Designing a nanobody against ribosomal protein eL30

The nanobody covers a surface of helices, short stretches of strand and connecting loops on large ribosomal subunit protein eL30 from Aeropyrum pernix. The structures and binding effects described here may be plausible, but all are computed and none is measured.

Target sequence: MSVEKALKDLVKTGVYAMGFKQSLKAVKAGEAKAIVIAENTPPELRRKLEYYAKLAGIPIIVYRGTRMDMGLVMGRRHGVSVLAVIDEGSSRILEQAEEA

Starting nanobody: EVQLVESGGGVVQPGGSLRLSCAASGFALSSSNSYWYRQAAGIERELIASILSSGETGYVDSVKGRFTISRDNSENTMYLQMNSLRAEDTGLYYCAKRVRVFLSGSGGFKVKLYWGQGTLVTVSS

Structure prediction before any mutation:
Amino acid sequence: MSVEKALKDLVKTGVYAMGFKQSLKAVKAGEAKAIVIAENTPPELRRKLEYYAKLAGIPIIVYRGTRMDMGLVMGRRHGVSVLAVIDEGSSRILEQAEEA
Amino acid sequence: EVQLVESGGGVVQPGGSLRLSCAASGFALSSSNSYWYRQAAGIERELIASILSSGETGYVDSVKGRFTISRDNSENTMYLQMNSLRAEDTGLYYCAKRVRVFLSGSGGFKVKLYWGQGTLVTVSS
Repeated sequence: MSVEKALKDLVKTGVYAMGFKQSLKAVKAGEAKAIVIAENTPPELRRKLEYYAKLAGIPIIVYRGTRMDMGLVMGRRHGVSVLAVIDEGSSRILEQAEEA
Repeated sequence: EVQLVESGGGVVQPGGSLRLSCAASGFALSSSNSYWYRQAAGIERELIASILSSGETGYVDSVKGRFTISRDNSENTMYLQMNSLRAEDTGLYYCAKRVRVFLSGSGGFKVKLYWGQGTLVTVSS
């Protein structure tokens, strides 16, 4: 299973927060089960996400593609650097963290 | 069934200390990650401390150095020792546990978060 396939399934069947601010908010509130980031996410944003992900005990999953590629996978007309998984639905997105 | 019951809240003066307890049943606390959250009036609940199944602990900056999370596996109880309390620490304190729930037939899993009812901490002069 690839992260790309899991993201497509998440979009169809799950609940997520999109963007850095909304994703971080979901992590802080205890709503997030994982964070997904594009490979080109700015280092300062990645460090902040890593800090809160470690504190919350949730994985960070790296999509191997740019923010523009990740946005396209999600059916958006703009780039997406960061999302937080709130309900994985029928996707296997949470399992992608265990393969890393 | 998983249950979490908080206790130990109360009224203290600034600079005082309290020790909160979270008694768990239905699961061993050591089998997953556990957390303390707090909610002040009018704001969203916020994570303040965590203890992972490994025993590793973490804290947000606002409580680091003042609060200590710990776990007693023989009592299946998690604690939050709160020292040097401030007025802004006032709020309802919740314990929470993140659990993997295995899906039959597929080999996948889902993650579920369980919450206690909360215990009130009031810091006032």

Numbering runs sequentially along each chain, not by an antibody scheme. Residues belong to the nanobody unless marked as the target's. Each mutant is compared with its parent, the best design so far.

What does p.Ser50Asp + p.Phe109Met do? Ser50 in CDR2 hydrogen-bonds to the backbone of target Leu55, and Phe109 in CDR3 rests against target Leu94, Glu95 and Glu98. Predicted binding is much weaker, and the parent stays. No reliable bound arrangement emerges. A carboxylate facing backbone oxygen could be responsible, as could losing the aromatic ring.

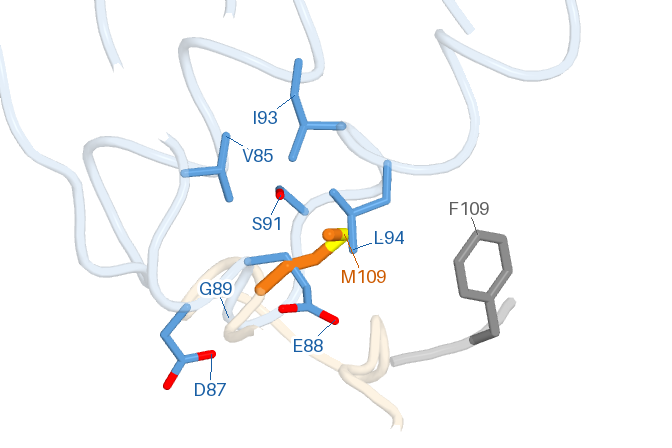
p.Phe109Met is overlaid on the parent's pose near target Glu88, Ile93 and Leu94, with the old side chain gray, the new one orange and target residues blue. The close-ups each come from a single predicted structure, whose polar contacts are dashed; the text follows the consensus of the predictions, so the two can differ.

How does p.Ser106Thr + p.Lys110Arg fare in CDR3? The Ser106 backbone hydrogen-bonds to target Arg92, while Lys110 pairs with target Asp87, touches target Glu88 and bonds to the backbone of target Gly89. Predicted binding hardly changes, so neither is kept. Thr106 bonds to target Arg92, and Arg110 preserves lysine's contacts, though near the like charge of target Lys33. Similar chemistry probably explains the tie.

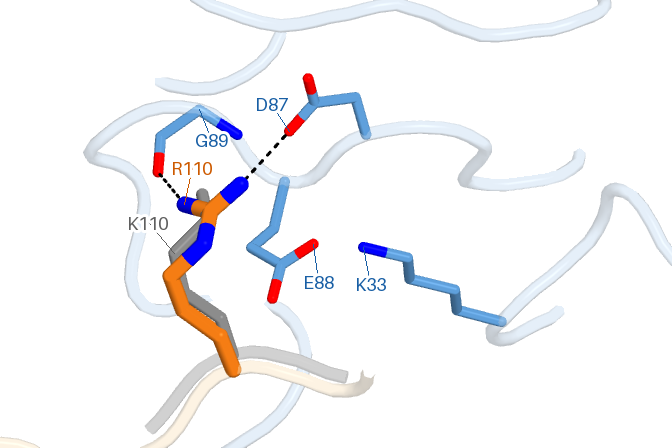
p.Lys110Arg is shown with target Lys33, Asp87, Glu88 and Gly89.

What follows from p.Thr57Ile + p.Phe102Pro, at CDR2 and CDR3 positions with no lasting target contact? Predicted binding is stronger, and this mutant becomes the parent. Neither new residue engages the target, but Leu52 now lies against target Gly57. The effect may come through loop shape, though the contacts do not settle it.

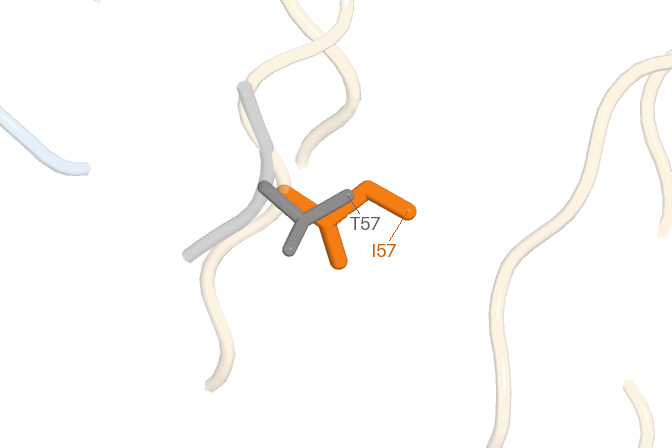
p.Thr57Ile is shown with no target residue close enough to draw.

What about p.Val111Arg? Val111 in CDR3 hydrogen-bonds through its backbone to target Lys33 and Glu88, and nestles against target Lys33 and Leu94. The replacement makes predicted binding far weaker and is dropped. The complex cannot be modelled with confidence; a long, positive side chain probably fits poorly between a lysine and a leucine.

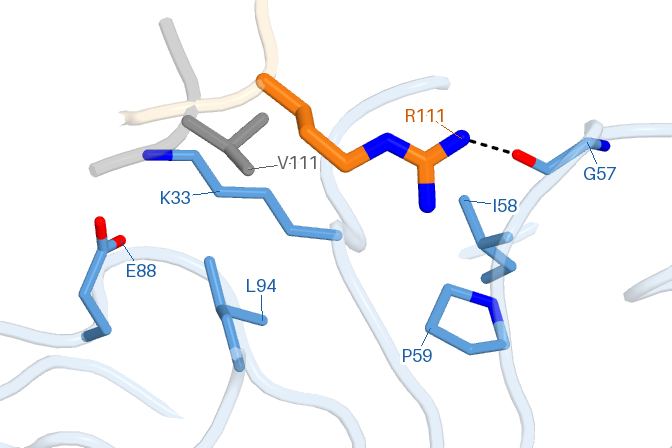
p.Val111Arg is shown with target residues including Lys33, Glu88 and Leu94.

Where does p.Tyr59Ser + p.Phe109Trp lead? Tyr59 in CDR2 grazes target Tyr51 and Leu55, and Phe109 here covers target Leu94 and Glu95. The parent stays, because predicted binding is weaker. The Ser59 backbone bonds to target Tyr51 and Ser50 leans on target Leu55, but Trp109 retains only target Leu94. Asn33, Arg98 and Lys110 each lose a hydrogen bond to target backbone, suggesting that one or both replacements shift the fit.

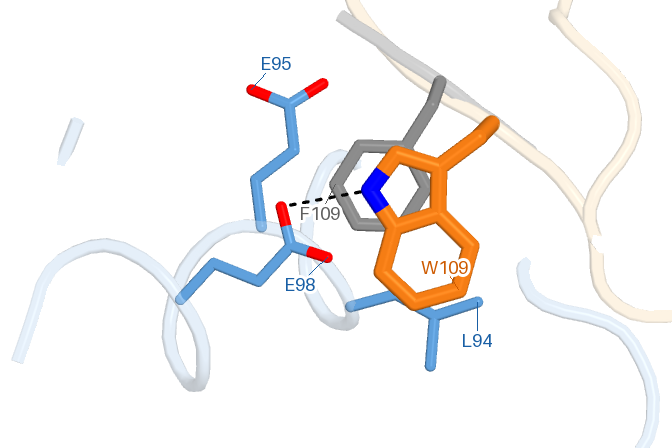
p.Phe109Trp is shown with target Leu94, Glu95 and Glu98.

What happens with p.Asn33Gln + p.Gly108Tyr? Asn33 in CDR1 bonds to the backbone of target Gly57, and Gly108 in CDR3 brushes target Arg92 and Glu95. Predicted binding stays level, and the parent stands. Gln33 keeps the bond and adds packing, Tyr108 both touches and bonds to target Arg92, and Arg98 trades the backbone of target Ala32 for that of target Gly57. The added contacts bring no evident benefit.

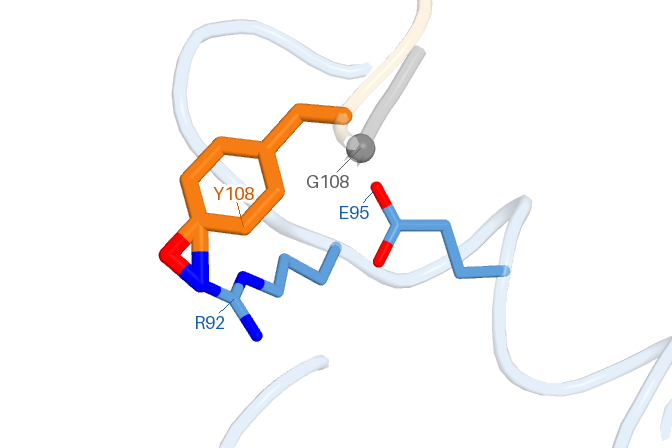
p.Gly108Tyr is shown with target Arg92 and Glu95.

How does p.Leu52Asp + p.Leu113Met compare? Leu52 in CDR2 sits against target Gly57, and Leu113 in CDR3 against target Lys33. Predicted binding is stronger, so both are carried forward. Asp52 has no stable contact, Met113 only skims target Gly30, and Asn33 loses its bond to target Gly57, while Phe109 regains target Glu98. That packing may help, but the contacts explain the gain poorly.

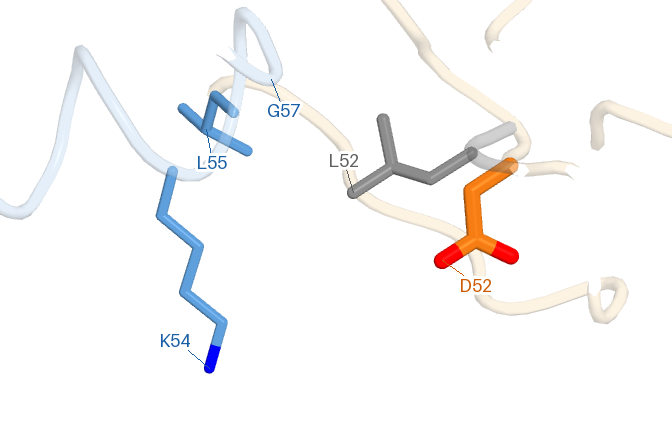
p.Leu52Asp is shown with target Lys54, Leu55 and Gly57.

What comes of p.Arg98Leu + p.Val111Ala? Arg98 in CDR3 bonds to the backbones of target Ala32 and Ala56, and Val111 lies against target Lys33 and Leu94. Much weaker predicted binding leaves the parent in place. Leu98 makes no lasting contact, and Ala111 keeps its backbone bonds but misses target Leu94. Asp61 also loses target Tyr51, and Phe109 loses target Glu98. Either replacement could be loosening the interface.

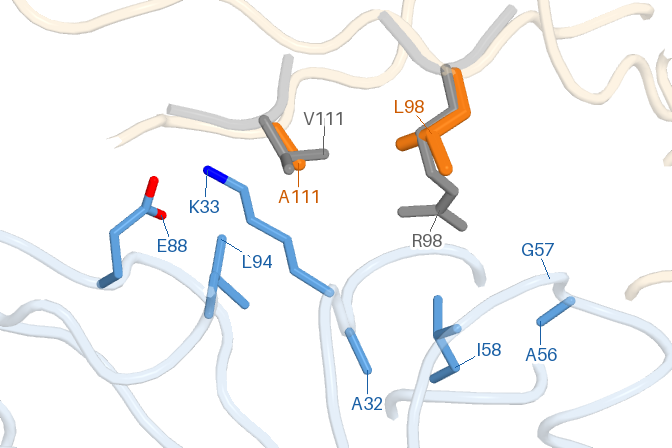
p.Arg98Leu + p.Val111Ala is shown with target residues including Ala32, Lys33, Ala56 and Leu94.

And p.Leu29Phe + p.Val111Ile? Leu29 in CDR1 has no regular target partner, whereas Val111 meets target Lys33, Glu88 and Leu94. Predicted binding is about the same, and neither is adopted. Phe29 also lacks a partner, and Ile111 reproduces valine's contacts, so the site apparently has room for another carbon.

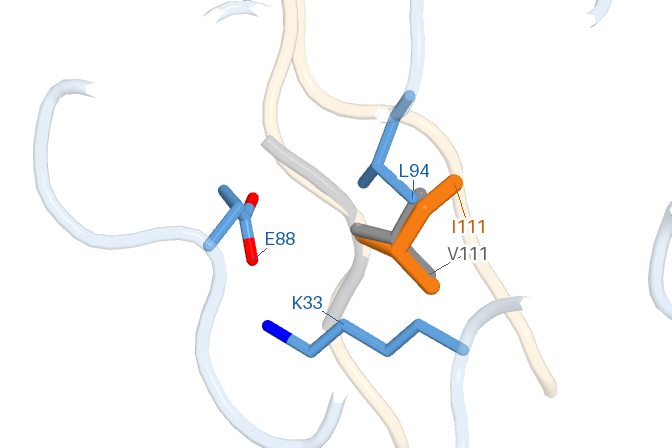
p.Val111Ile is shown with target Lys33, Glu88 and Leu94.

What is the effect of p.Arg98Ile + p.Phe109Glu? Arg98 reaches the backbones of target Ala32 and Ala56, and Phe109 covers target Leu94, Glu95 and Glu98. Predicted binding becomes far weaker, and the mutant is discarded. No dependable placement is found. Glutamate beside two target glutamates suggests repulsion, although Ile98 may contribute.

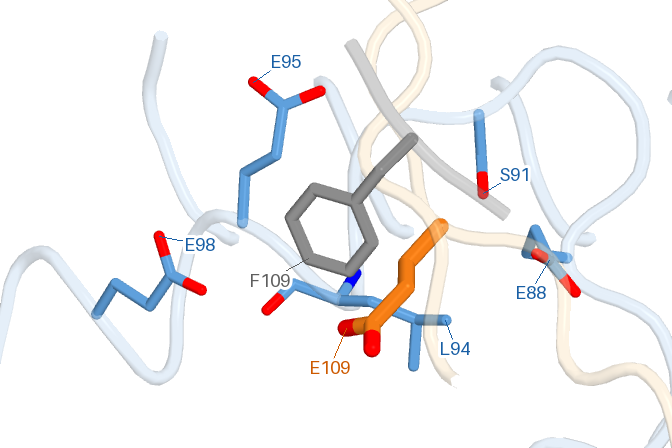
p.Phe109Glu is overlaid on the parent's pose near target Leu94, Glu95 and Glu98.

What does p.Asp52Phe do, given that Asp52 has no stable target contact? It gives stronger predicted binding and becomes the parent. Phe52 lies against target Leu55 and Gly57. A ring probably suits this patch because it can cover both a nonpolar side chain and the backbone exposed at glycine.

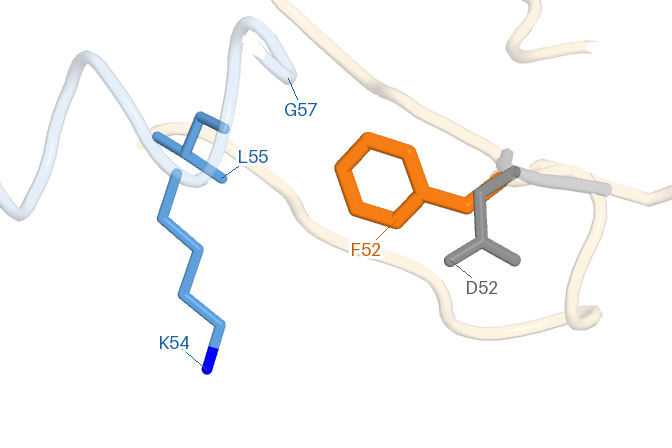
p.Asp52Phe is shown with target Lys54, Leu55 and Gly57.

How does p.Arg98Ile fare alone? In this parent, Arg98 bonds to the backbone of target Ala56. Predicted binding is weaker, so arginine stays. Ile98 makes no persistent contact, and its branched, nonpolar side chain may sit badly at the base of CDR3.

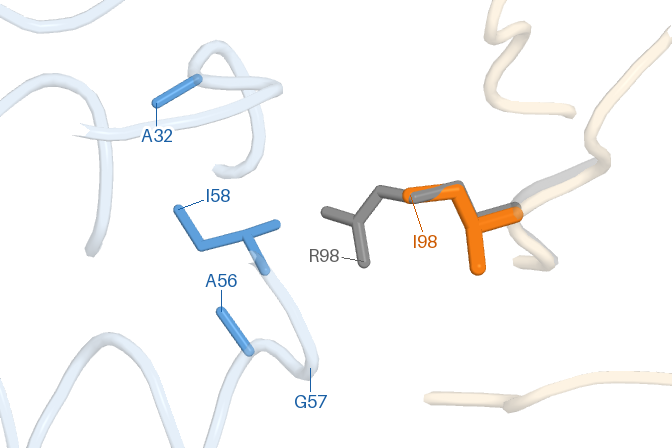
p.Arg98Ile is shown with target Ala32, Ala56, Gly57 and Ile58.

What if p.Arg98Ser replaces that same partner of target Ala56? Predicted binding is essentially unchanged, and the parent remains. Ser98 also lacks a lasting contact, so the bond seems dispensable. Isoleucine's penalty more likely reflects its shape or nonpolar character.

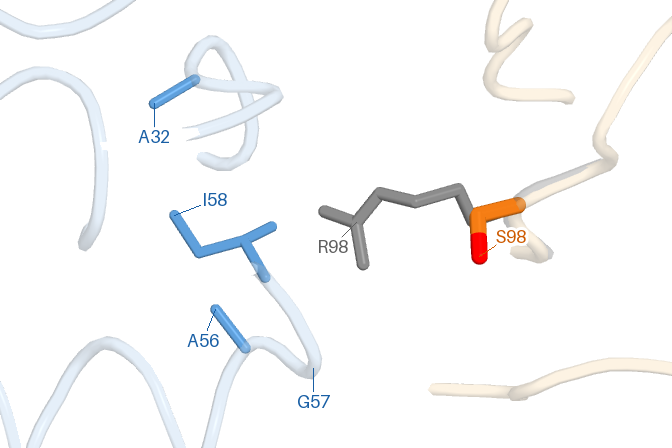
p.Arg98Ser is shown with target Ala32, Ala56, Gly57 and Ile58.

What does p.Val111Thr do where valine meets target Lys33, Glu88 and Leu94? It leaves predicted binding about level and is not kept. Thr111 retains only the backbone bond to target Lys33, and Lys110 loses its salt bridge to target Asp87. Threonine's valine-like shape may be enough despite these losses.

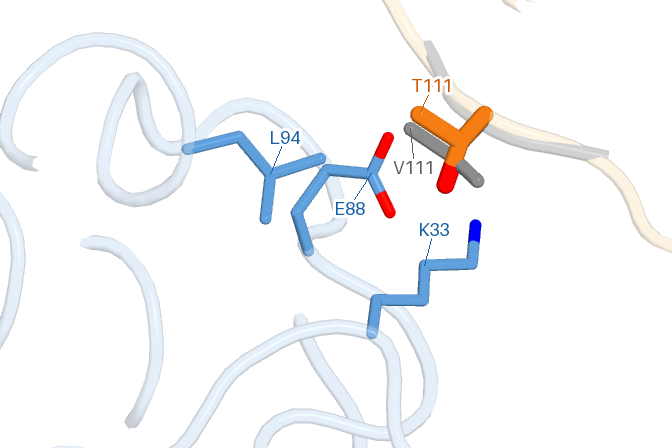
p.Val111Thr is shown with target Lys33, Glu88 and Leu94.

What results from p.Asn33Phe + p.Arg100Ser? Asn33 now just grazes target Gly57, and Arg100 in CDR3 forms a salt bridge with target Glu98. Predicted binding is much weaker, and both are dropped. No trustworthy complex emerges, so crowding by Phe33 and loss of the charge both remain possible causes.

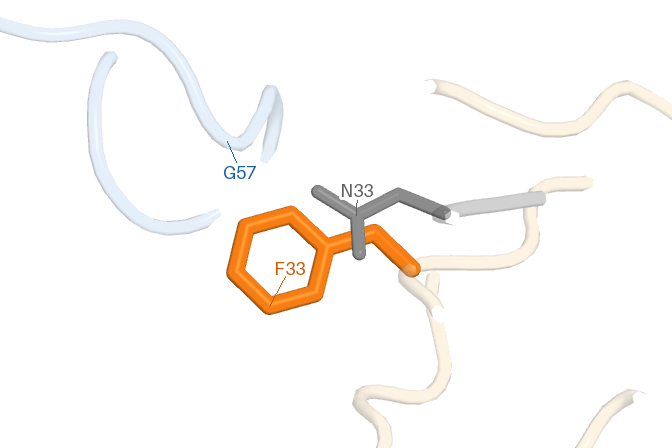
p.Asn33Phe is shown with target Gly57.

How does p.Met113Tyr behave, where methionine only skims target Gly30? Predicted binding is comparable, and the parent is retained. Tyr113 bonds to the backbone of target Ala32, and Arg98 switches from the backbone of target Ala56 to that of target Lys33. Arg100 and Phe109 both lose target Glu98, so gains and losses may cancel.

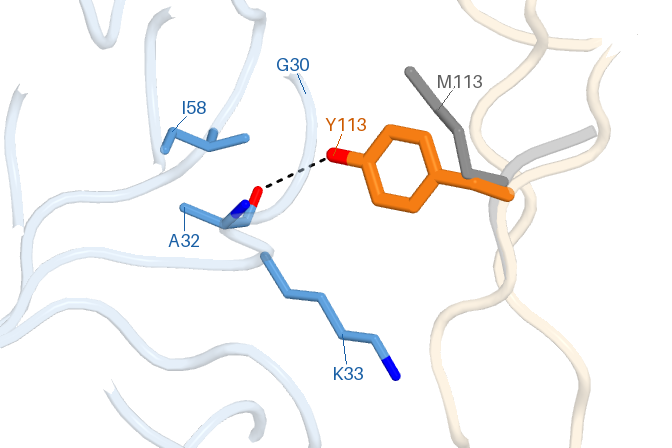
p.Met113Tyr is shown with target Gly30, Ala32, Lys33 and Ile58.

The best design overall is the p.Asp52Phe mutant, which differs from the start by p.Leu52Phe + p.Thr57Ile + p.Phe102Pro + p.Leu113Met. Its predicted binding is much stronger than the starting nanobody's, with moderate confidence in the modelled interface.

Final nanobody: EVQLVESGGGVVQPGGSLRLSCAASGFALSSSNSYWYRQAAGIERELIASIFSSGEIGYVDSVKGRFTISRDNSENTMYLQMNSLRAEDTGLYYCAKRVRVPLSGSGGFKVKMYWGQGTLVTVSS

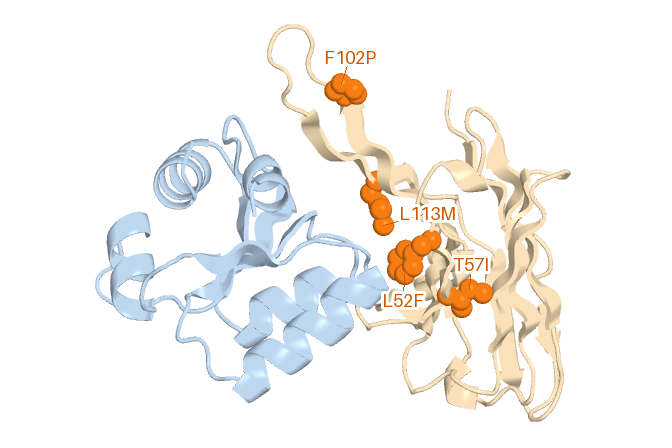
The whole final complex shows the target in pale blue and the nanobody in pale orange, with side chains that differ from the start as orange spheres.

The predictions favor a binder that covers two patches. Around target Lys54 to Gly57, they favor an aromatic ring at position 52, alongside packing from Tyr35 and Leu47, a hydrogen bond from Ser50 and a salt bridge from Glu56. Around target Lys33 and Asp87 to Glu98, they favor a compact, branched residue at 111 (valine, isoleucine or threonine) and accept lysine or arginine at 110. Phe109 and Arg100 look worth keeping, as do Ile57, Pro102 and Met113, though the case for each rests on paired replacements.

The predictions argue against arginine at 111 and isoleucine at 98, where polar arginine and serine both serve. Less certainly, they discourage acidic residues at 50 or 109 and a bulky ring at 33.